# Changing an antibody against a LuxR-family regulator

The target is a bacterial regulatory protein of the LuxR family, possibly a single domain of it: MLTDQQAAILPEYGNKRTTPISNAYSVLTKRSIFSKRETEILFWMAEGLTSKEIALKLYVSEHTIINHRKNMQEKSGVPNAVALVSYAIRNGFI

The starting antibody Fv, numbered sequentially along each chain, is: VH: QVQLVQSGAEVKKPGESLKISCKGSGYTFTDYGIGWVRQKPGKGLEWVGIILPGNGGTRYSPSFQGLVTFSADKSSSTAYLQWSSLQASDTAIYYCARRPPSLDIDGMDVWGQGTTVTVSS VL: QSVLTQPPSASGTPGQRVTISCSGGSSNIGVLGVNWYQQLPATAPKLLIYNDNKRPSGVSDRFSGSKSGTSASLAISGLQSVDEADYFCAARDRDLSITLFGGGTKLTVL

Modelled complex:
Amino acid sequence: MLTDQQAAILPEYGNKRTTPISNAYSVLTKRSIFSKRETEILFWMAEGLTSKEIALKLYVSEHTIINHRKNMQEKSGVPNAVALVSYAIRNGFI
Amino acid sequence: QVQLVQSGAEVKKPGESLKISCKGSGYTFTDYGIGWVRQKPGKGLEWVGIILPGNGGTRYSPSFQGLVTFSADKSSSTAYLQWSSLQASDTAIYYCARRPPSLDIDGMDVWGQGTTVTVSS
Amino acid sequence: QSVLTQPPSASGTPGQRVTISCSGGSSNIGVLGVNWYQQLPATAPKLLIYNDNKRPSGVSDRFSGSKSGTSASLAISGLQSVDEADYFCAARDRDLSITLFGGGTKLTVL
């Protein structure tokens, strides 16, 4: 059984970072591949909104939303919007 | 140079209609939103709503829903705010402001000079 | 009774650093960016800070913004008499899909 000090180093708790522990923190605190703006779009996609509806929610053009959705699909390696939302939920990104 | 120029001051009586304008220049009008903001005498800023002239989409603050109407004319690069029936409580300065198309600049970056609307018997 | 709460006034002397707070909630400041507007007497508001801590071109680096949780702060270093104005925070509310303004803070330079 690990000592309390050795357990405190393990990825399961603690938000502290050092160079060797930074990899452990990456495992403990899974970082999203999505920006804050991408996460907001994903939130509304999961709520069932179309690109046009999301654009109005965020005060931007529909083309802006469509481009963000395309970019998110590309960097996630998923084939469509449903898969993108499922991917984001499964990974805890939204 | 990017400008929003608003129509001049208005003095009206309760029950009258009014349409005020906000003309944009120095940028592509249809790429930006136009927000409307009210400031009553001696008070803070209140968001009235926004129009997206590129597709005509609108969002009104719940406090103003059904009380005002936004419109825009793309050919003249002009946005409008209108009332069908003014009330004394509509007395205020009304600003238009430009909303960039980017989510990174989530604010109103250029403002008109304001239109003072006075409604009194 | 704004949803975004600011102190009604603040003051400082020339050269000092002053801060103005803005308190909101988990549906606005907690998830979306905060903007700050300066309104000089008898003029239109001017965008001073966007997305928590970004300055538009032409805004002095004496102005800085920060955010922690559901609270935001505007800091003005090297205070000058020309900084005397009303300052408003603003944020979009995710649930209501509207823009909120704080009640404003009147800054006096003593």
């Amino acid at each position: 059984m690990l000592t309390d000090q050795q357990a405190a180093i393990l990825p399961e708790y603690g938000n502290k970072r050092t160079t060797p522990i930074s990899n452990a923190y990456s495992v403990l605190t899974k970082r999203s591949i999505f920006s804050k703006r991408e996460t907001e779009i994903l939130f509304w996609m999961a709520e069932g909104l179309t690109s046009k509806e999301i654009a109005l929610k965020l005060y931007v053009s529909e083309h802006t939303i469509i481009n963000h959705r395309k970019n998110m699909q590309e960097k996630s390696g998923v084939p469509n919007a449903v898969a993108l939302v499922s991917y984001a939920i499964r990974n805890g990104f939204i | 140079q990017v400008q929003l120029v608003q129509s001049g001051a208005e003095v009206k009586k309760p029950g009258e209609s009014l349409k005020i304008s906000c003309k944009g220049s120095g940028y592509t009008f249809t790429d930006y939103g136009i927000g409307w903001v009210r400031q009553k005498p001696g008070k803070g800023l209140e968001w009235v709503g926004i129009i997206l002239p590129g597709n005509g989409g609108t969002r009104y603050s719940p406090s103003f829903q059904g009380l005002v109407t936004f419109s825009a004319d793309k050919s003249s690069s002009t946005a409008y705010l209108q009332w069908s029936s003014l009330q004394a409580s509509d007395t205020a300065i009304y600003y238009c402001a430009r909303r960039p198309p980017s989510l990174d600049i989530d604010g109103m970056d250029v403002w008109g000079q304001g239109t003072t609307v006075t409604v009194s018997s | 009774q704004s949803v975004l709460t600011q102190p009604p006034s603040a003051s400082g002397t020339p050269g000092q650093r002053v801060t103005i707070s803005c308190s909101g909630g988990s549906s606005n400041i907690g998830v979306l960016g905060v903007n700050w507007y300066q309104q000089l007497p008898a003029t239109a508001p001017k965008l001073l800070i966007y997305n928590d801590n970004k300055r538009p071109s032409g805004v002095s680096d004496r102005f800085s913004g920060s955010k922690s949780g559901t609270s935001a702060s505007l800091a003005i270093s090297g205070l000058q008499s020309v900084d005397e104005a009303d300052y408003f925070c603003a944020a979009r509310d995710r649930d209501l899909s509207i823009t909120l303004f704080g009640g404003g803070t009147k800054l006096t330079v003593l």

All structures and effects on binding are a prediction model's plausible guesses, not measurements.

## 1. Heavy Ile50Phe + Leu103Phe + Asp104Tyr

Heavy Ile50, in CDR-H2, rests against target Tyr59. In CDR-H3, Leu103 lies against target Arg37, Ile41, Leu58 and Val60, and Asp104 forms a salt bridge with Arg37. What happens when all three become aromatic?

Predicted binding is weaker, and the mutant cannot be placed reliably on the target. The rings may crowd the site, and tyrosine cannot keep the salt bridge, but no single change can be blamed.

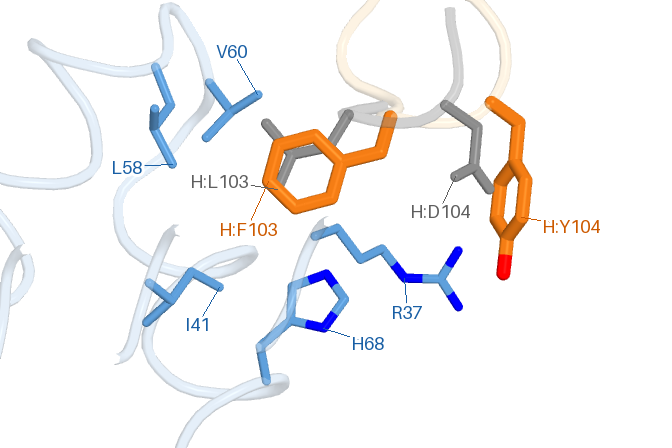
Heavy Leu103Phe and Asp104Tyr overlaid on the earlier pose near Arg37, Ile41 and Leu58, with old side chains gray, new ones orange and target residues blue. Throughout, dashed lines are the polar contacts of just the one model drawn; some don't hold up in repeat predictions, and the text doesn't count them.

## 2. Heavy Gly57Ala + light Val31Asp

Heavy Gly57 grazes target Leu56, and light Val31, in CDR-L1, grazes target Lys36. Do an added methyl group and a negative charge matter here?

Predicted binding is about the same, so the starting design remains the current lead. Both contacts stay marginal, with Asp31 forming no salt bridge to Lys36.

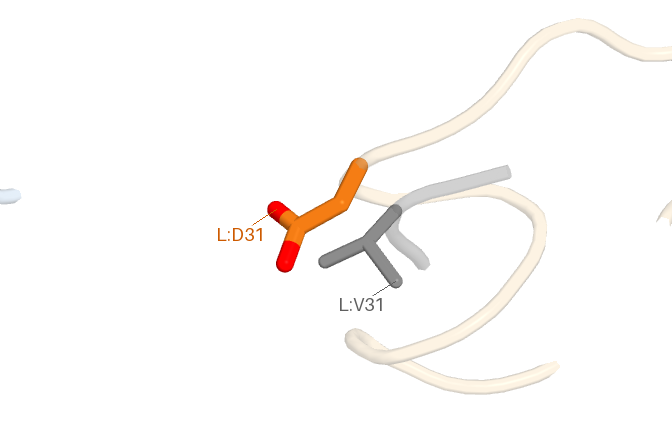
Light Val31Asp, with no target residue near enough to draw.

## 3. Heavy Ile50Val + Leu103Gly + light Arg92Trp

Heavy Ile50 touches target Tyr59, heavy Leu103 covers the patch around Ile41, and light Arg92, in CDR-L3, lies against Leu58 and Tyr59. How does shrinking the first two and enlarging the third work out?

The calculation disfavors this mutant and finds no dependable pose. Lost hydrophobic packing, especially with glycine, is a plausible cause, though the bulky tryptophan may contribute.

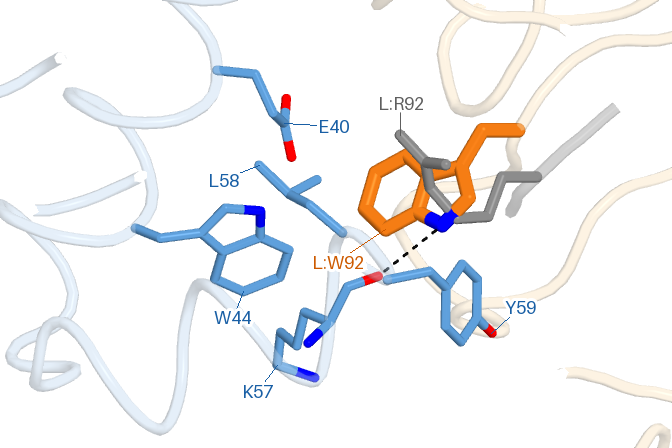
Light Arg92Trp near target Lys57, Leu58 and Tyr59.

## 4. Heavy Gly57Lys + Arg59Tyr + light Arg94Ser

Heavy Gly57 and Arg59 only brush target Leu56. Light Arg94, in CDR-L3, pairs with target Glu40 and leans on Phe43 and Trp44. What follows from replacing all three?

Predicted binding is weaker, and the pose is uncertain. Serine has neither arginine's charge nor its reach, which makes it a suspect, though untested alone.

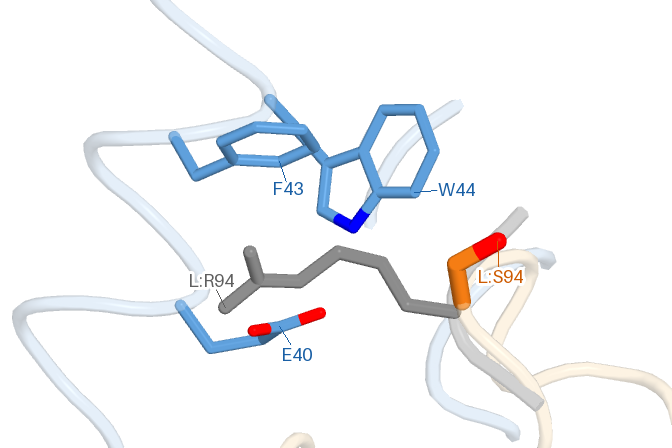
Light Arg94Ser overlaid on the earlier pose, beside target Glu40, Phe43 and Trp44.

## 5. Heavy Arg99His

Heavy Arg99, in CDR-H3, hydrogen-bonds to the backbone of target Leu58 and presses against Tyr59. What does a shorter, ring-shaped side chain do here?

The calculation shows no real preference, and the current lead stays. His99 keeps the Tyr59 contact without the hydrogen bond. Heavy Asp104 loses its salt bridge to target Arg37, and light Arg92 comes near that like charge. Neither lost bond appears essential.

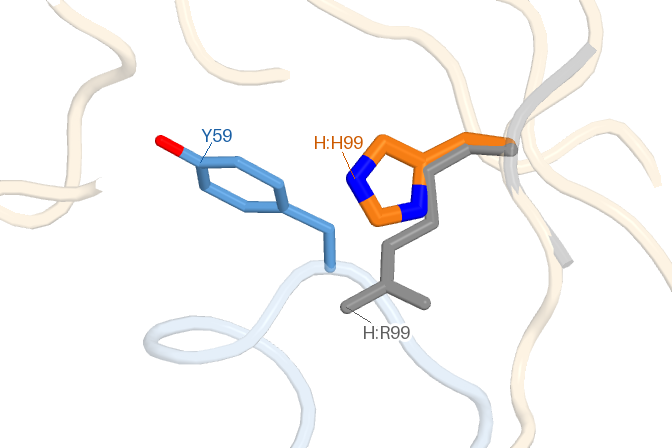
Heavy Arg99His beside target Tyr59, with the old binder overlaid on the new pose.

## 6. Heavy Arg99Lys + light Ser97Asp

Heavy Arg99 contacts target Leu58 and Tyr59. Light Ser97, in CDR-L3, touches target Lys57 and hydrogen-bonds to its backbone, while its own backbone bonds to Tyr59. How do lysine and aspartate compare?

Predicted binding is much stronger, and this mutant becomes the current lead. Asp97 trades those hydrogen bonds for a salt bridge with Lys57, and Lys99 keeps only the Tyr59 packing. Heavy Asn55 now meets target Lys52, and the backbone of heavy Pro101 bonds to Ser61 and Thr64. The new charge pair and a reseated CDR-H3 may both help, but their shares cannot be separated.

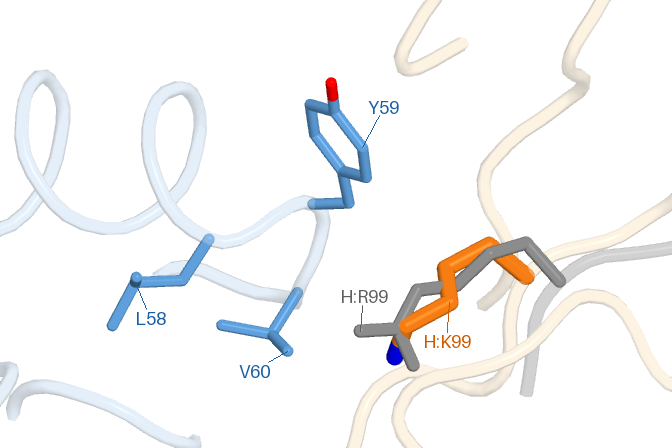
Heavy Arg99Lys near target Leu58, Tyr59 and Val60.

## 7. Heavy Pro100Leu + Asp106Ser + light Arg94Asn

In CDR-H3, Pro100 skims target Tyr59 and Val60, and Asp106 has no lasting contact. Light Arg94 lies against target Phe43 and Trp44. What do these three changes bring?

The mutant is heavily disfavored by the calculation, with no trustworthy pose. Asparagine may be too short to cover the aromatic pair, and losing proline may loosen CDR-H3.

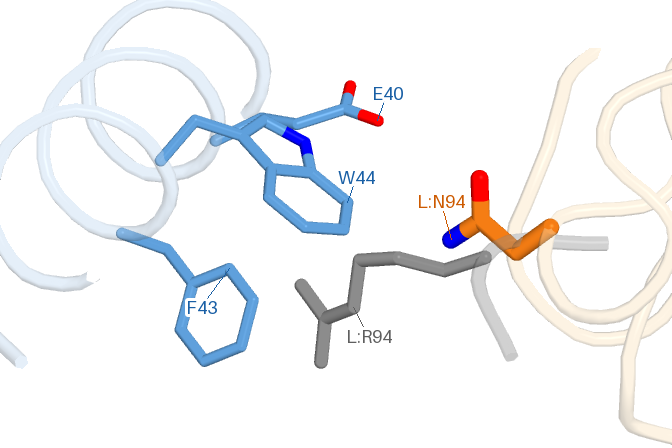
Light Arg94Asn near target Glu40, Phe43 and Trp44.

## 8. Light Val31Leu

Light Val31 has no steady contact with the target in the current lead. Does one more carbon register?

Predicted binding is stronger, making this the current lead. Leu31 has no steady contact either, so the interface does not explain the gain. An effect on the shape of CDR-L1 is one possibility.

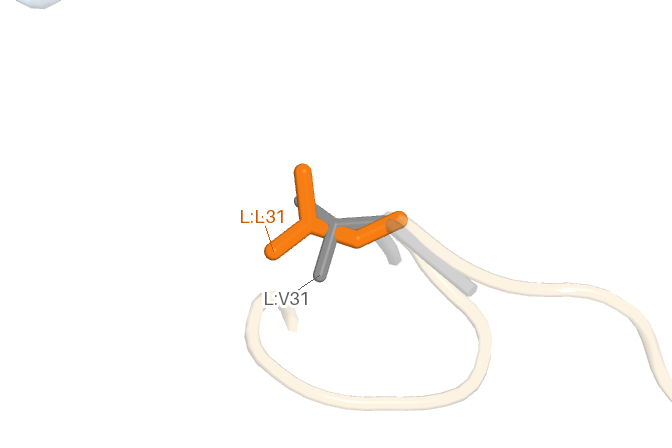
Light Val31Leu, with no target residue close enough to show.

## 9. Heavy Asp104Glu

Heavy Asp104 now only grazes target Arg37. What comes of the same charge on a longer side chain?

Predicted binding is essentially unchanged, and the change is not kept. Glu104 also just grazes Arg37, so the extra reach restores no salt bridge.

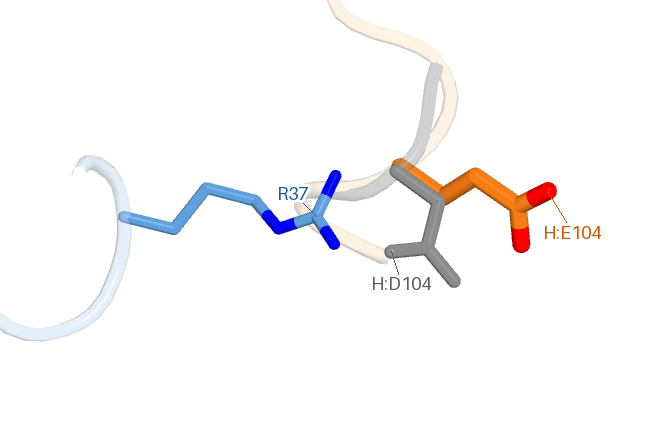
Heavy Asp104Glu near target Arg37.

## 10. Heavy Asn55Asp

Heavy Asn55, in CDR-H2, sits against target Lys52. How does a negative charge fare beside this lysine?

The calculation rates the two designs about equally, leaving the current lead in place. Asp55 touches Lys52 without forming a salt bridge, and heavy Pro101 loses its backbone bond to target Ser61. Opposite charges side by side do not guarantee a gain.

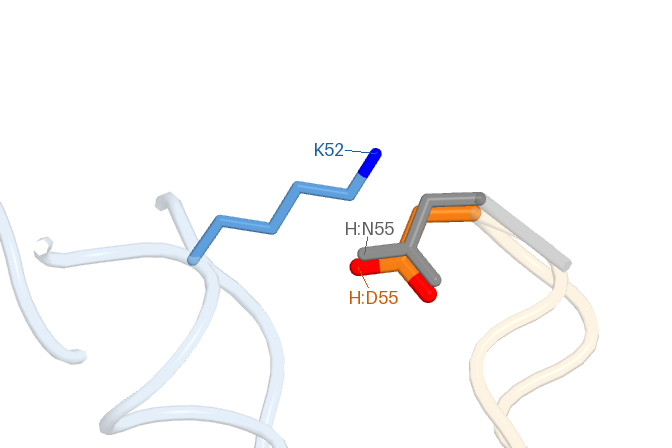
Heavy Asn55Asp beside target Lys52.

## 11. Heavy Pro101Gln

The backbone of heavy Pro101 hydrogen-bonds to target Ser61 and Thr64. What happens with a flexible, polar side chain here?

Predicted binding is weaker. Gln101 bonds to both residues through its side chain, but the backbone bonds are gone, and heavy Leu103 loses touch with target Ile41. Proline's rigidity probably holds CDR-H3 in a shape that serves both positions.

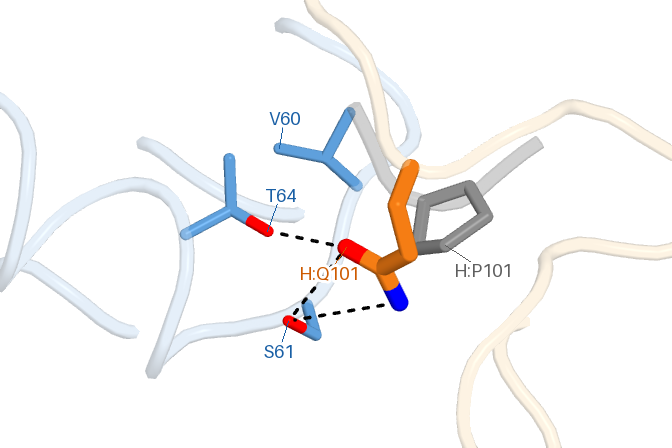
Heavy Pro101Gln near target Val60, Ser61 and Thr64.

## 12. Heavy Ile50Leu + Asn55Leu

Heavy Ile50 touches target Tyr59, and Asn55 touches Lys52. How do two leucines suit CDR-H2?

The calculation disfavors them by a wide margin. Leu50 still meets Tyr59, now joined by heavy Arg59, and Leu55 touches target Lys52, Ala55 and Leu56. However, light Thr99 loses a hydrogen bond to Tyr59. Disturbed packing around that tyrosine may outweigh the added contacts, though either change could be responsible.

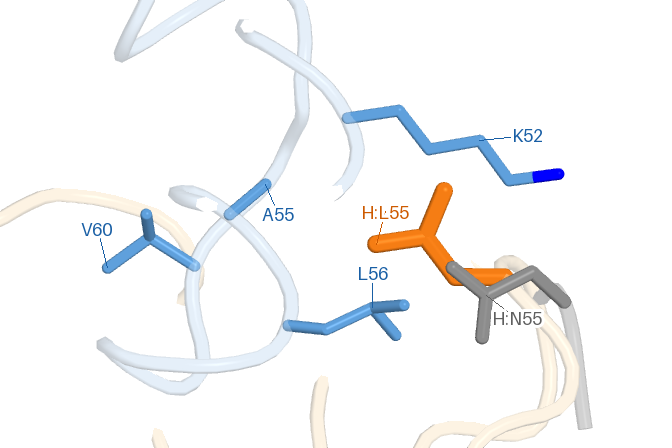
Heavy Asn55Leu near target Lys52, Ala55 and Leu56, with the old binder overlaid on the new pose.

## 13. Heavy Asn55Asp + Asp104Glu + light Asn51Ile

Heavy Asn55 touches target Lys52, heavy Asp104 grazes Arg37, and light Asn51, in CDR-L2, has no steady partner. What do two familiar changes do alongside a new one?

The combination is favored by the calculation and becomes the current lead. Asp55 stays on Lys52, Glu104 has no lasting contact, and light Ile51 and Leu32 both settle against Arg37. Light Arg92 gives up a salt bridge with Glu40 and contact with Leu58, instead touching Lys57 and hydrogen-bonding to Tyr59.

Since each heavy change is neutral alone, Ile51 is the likeliest contributor, perhaps by covering the hydrocarbon stem of Arg37. A joint effect remains possible.

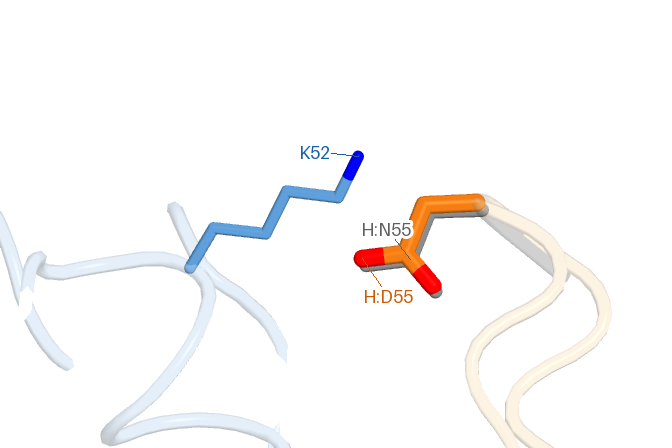
Heavy Asn55Asp next to target Lys52.

## 14. Heavy Pro100Trp + Glu104Tyr + light Thr99Arg

Heavy Pro100 skims target Tyr59 and Val60, and Glu104 has no steady partner. Light Thr99, in CDR-L3, bonds to Tyr59 through both backbone and side chain. How do three larger residues fit?

Predicted binding is far weaker, and the antibody takes a different pose. Trp100 and Arg99 make no lasting contact, while Tyr104 touches target Phe43, Ala46, Ile89 and Ile94 and bonds to Glu47. These new contacts apparently fail to make up for the lost hold on Tyr59.

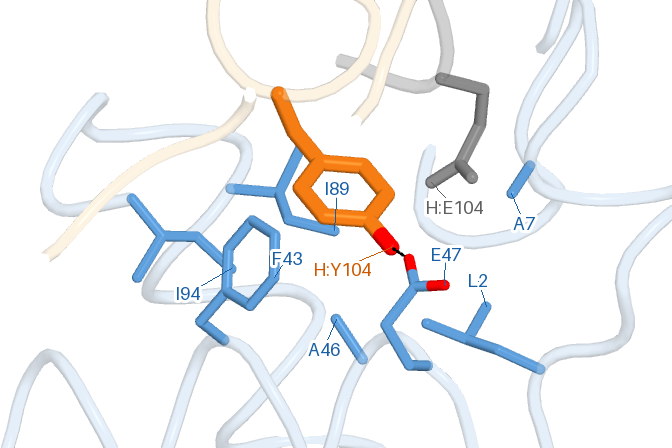
Heavy Glu104Tyr near target Phe43, Glu47 and Ile89, with the old binder overlaid on the new pose.

## 15. Heavy Thr58Gln + light Leu32Phe + Arg94Gln

Heavy Thr58 brushes target Leu56. Light Leu32 lies against Arg37 and Glu40, and light Arg94 pairs with Glu40 while covering Phe43 and Trp44. What is the effect of two glutamines and a phenylalanine?

The calculation strongly disfavors this mutant. Gln58 still only brushes Leu56. Light Gln94, Phe32 and Leu31 now meet target Ile21, and Phe32 keeps Glu40. The Arg94 contacts vanish, light Leu32's hold on Arg37 goes with Ile51's, and the bond from heavy Pro101 to Ser61 and light Arg92's packing against Lys57 are lost. Removing Arg94's charge may unsettle the interface, though phenylalanine's bulk could too.

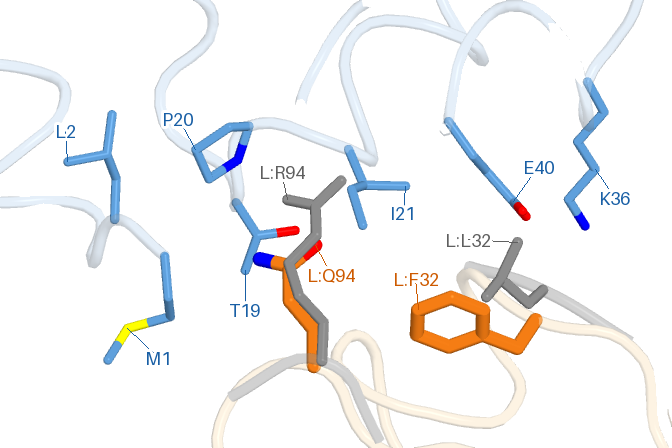
Light Arg94Gln and Leu32Phe near target Ile21, Lys36 and Glu40, with the old binder overlaid on the new pose.

## 16. Heavy Asp55Tyr + light Leu32Asn + Arg92Val

Heavy Asp55 touches target Lys52, light Leu32 touches Arg37 and Glu40, and light Arg92 packs against and bonds to Lys57 and Tyr59. Where does replacing these three lead?

Predicted binding is much weaker, and no reliable pose emerges. Valine cannot make arginine's side-chain hydrogen bonds, asparagine offers less hydrophobic surface than leucine, and tyrosine may crowd Lys52. Any of these could contribute.

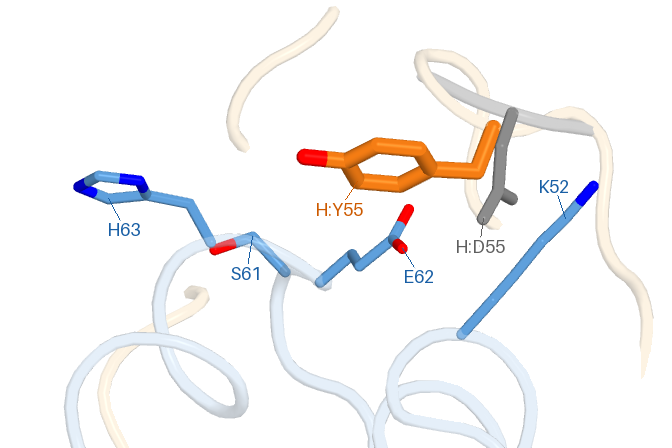
Heavy Asp55Tyr overlaid on the earlier pose, near target Lys52, Ser61, Glu62 and His63.

## What this target wants from a binder

The best design overall is mutant 13: VH: QVQLVQSGAEVKKPGESLKISCKGSGYTFTDYGIGWVRQKPGKGLEWVGIILPGDGGTRYSPSFQGLVTFSADKSSSTAYLQWSSLQASDTAIYYCARKPPSLEIDGMDVWGQGTTVTVSS VL: QSVLTQPPSASGTPGQRVTISCSGGSSNIGLLGVNWYQQLPATAPKLLIYIDNKRPSGVSDRFSGSKSGTSASLAISGLQSVDEADYFCAARDRDLDITLFGGGTKLTVL

It carries heavy Asn55Asp + Arg99Lys + Asp104Glu and light Val31Leu + Asn51Ile + Ser97Asp. Its modelled interface is confident, and its predicted binding is much stronger than the starting design's.

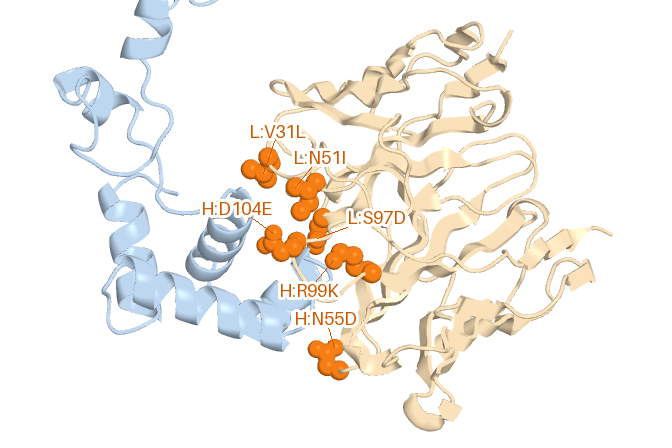
The final complex, with the target pale blue, the binder pale orange and side chains that differ from the start as orange spheres.

The predictions favor enclosing target Tyr59, which lies in a loop. Heavy Trp47, Ile50, Leu52 and Lys99 pack around it, while light Arg92 and Thr99 supply hydrogen bonds. Further along, rigid heavy Pro101 presents its backbone to target Ser61 and Thr64.

On the target's helices, the favored design uses aliphatic side chains: heavy Leu103 against Arg37, Ile41, Leu58 and His68, and light Leu32 and Ile51 against Arg37. It matches target Lys57 with an acid, light Asp97, and target Glu40 with a long base, light Arg94, which also covers Phe43 and Trp44. Leucine is favored at light 31, for unclear reasons.

The calculation tolerates asparagine or aspartate at heavy 55 and either acid at heavy 104. It disfavors glutamine at heavy 101 and every mutant that replaces heavy Ile50, Pro100 or Leu103, or light Leu32, Arg92, Arg94 or Thr99, although those changes all come in combinations. Above all, the predictions argue against gaining new contacts at the expense of the hold on Tyr59 or the shape of CDR-H3.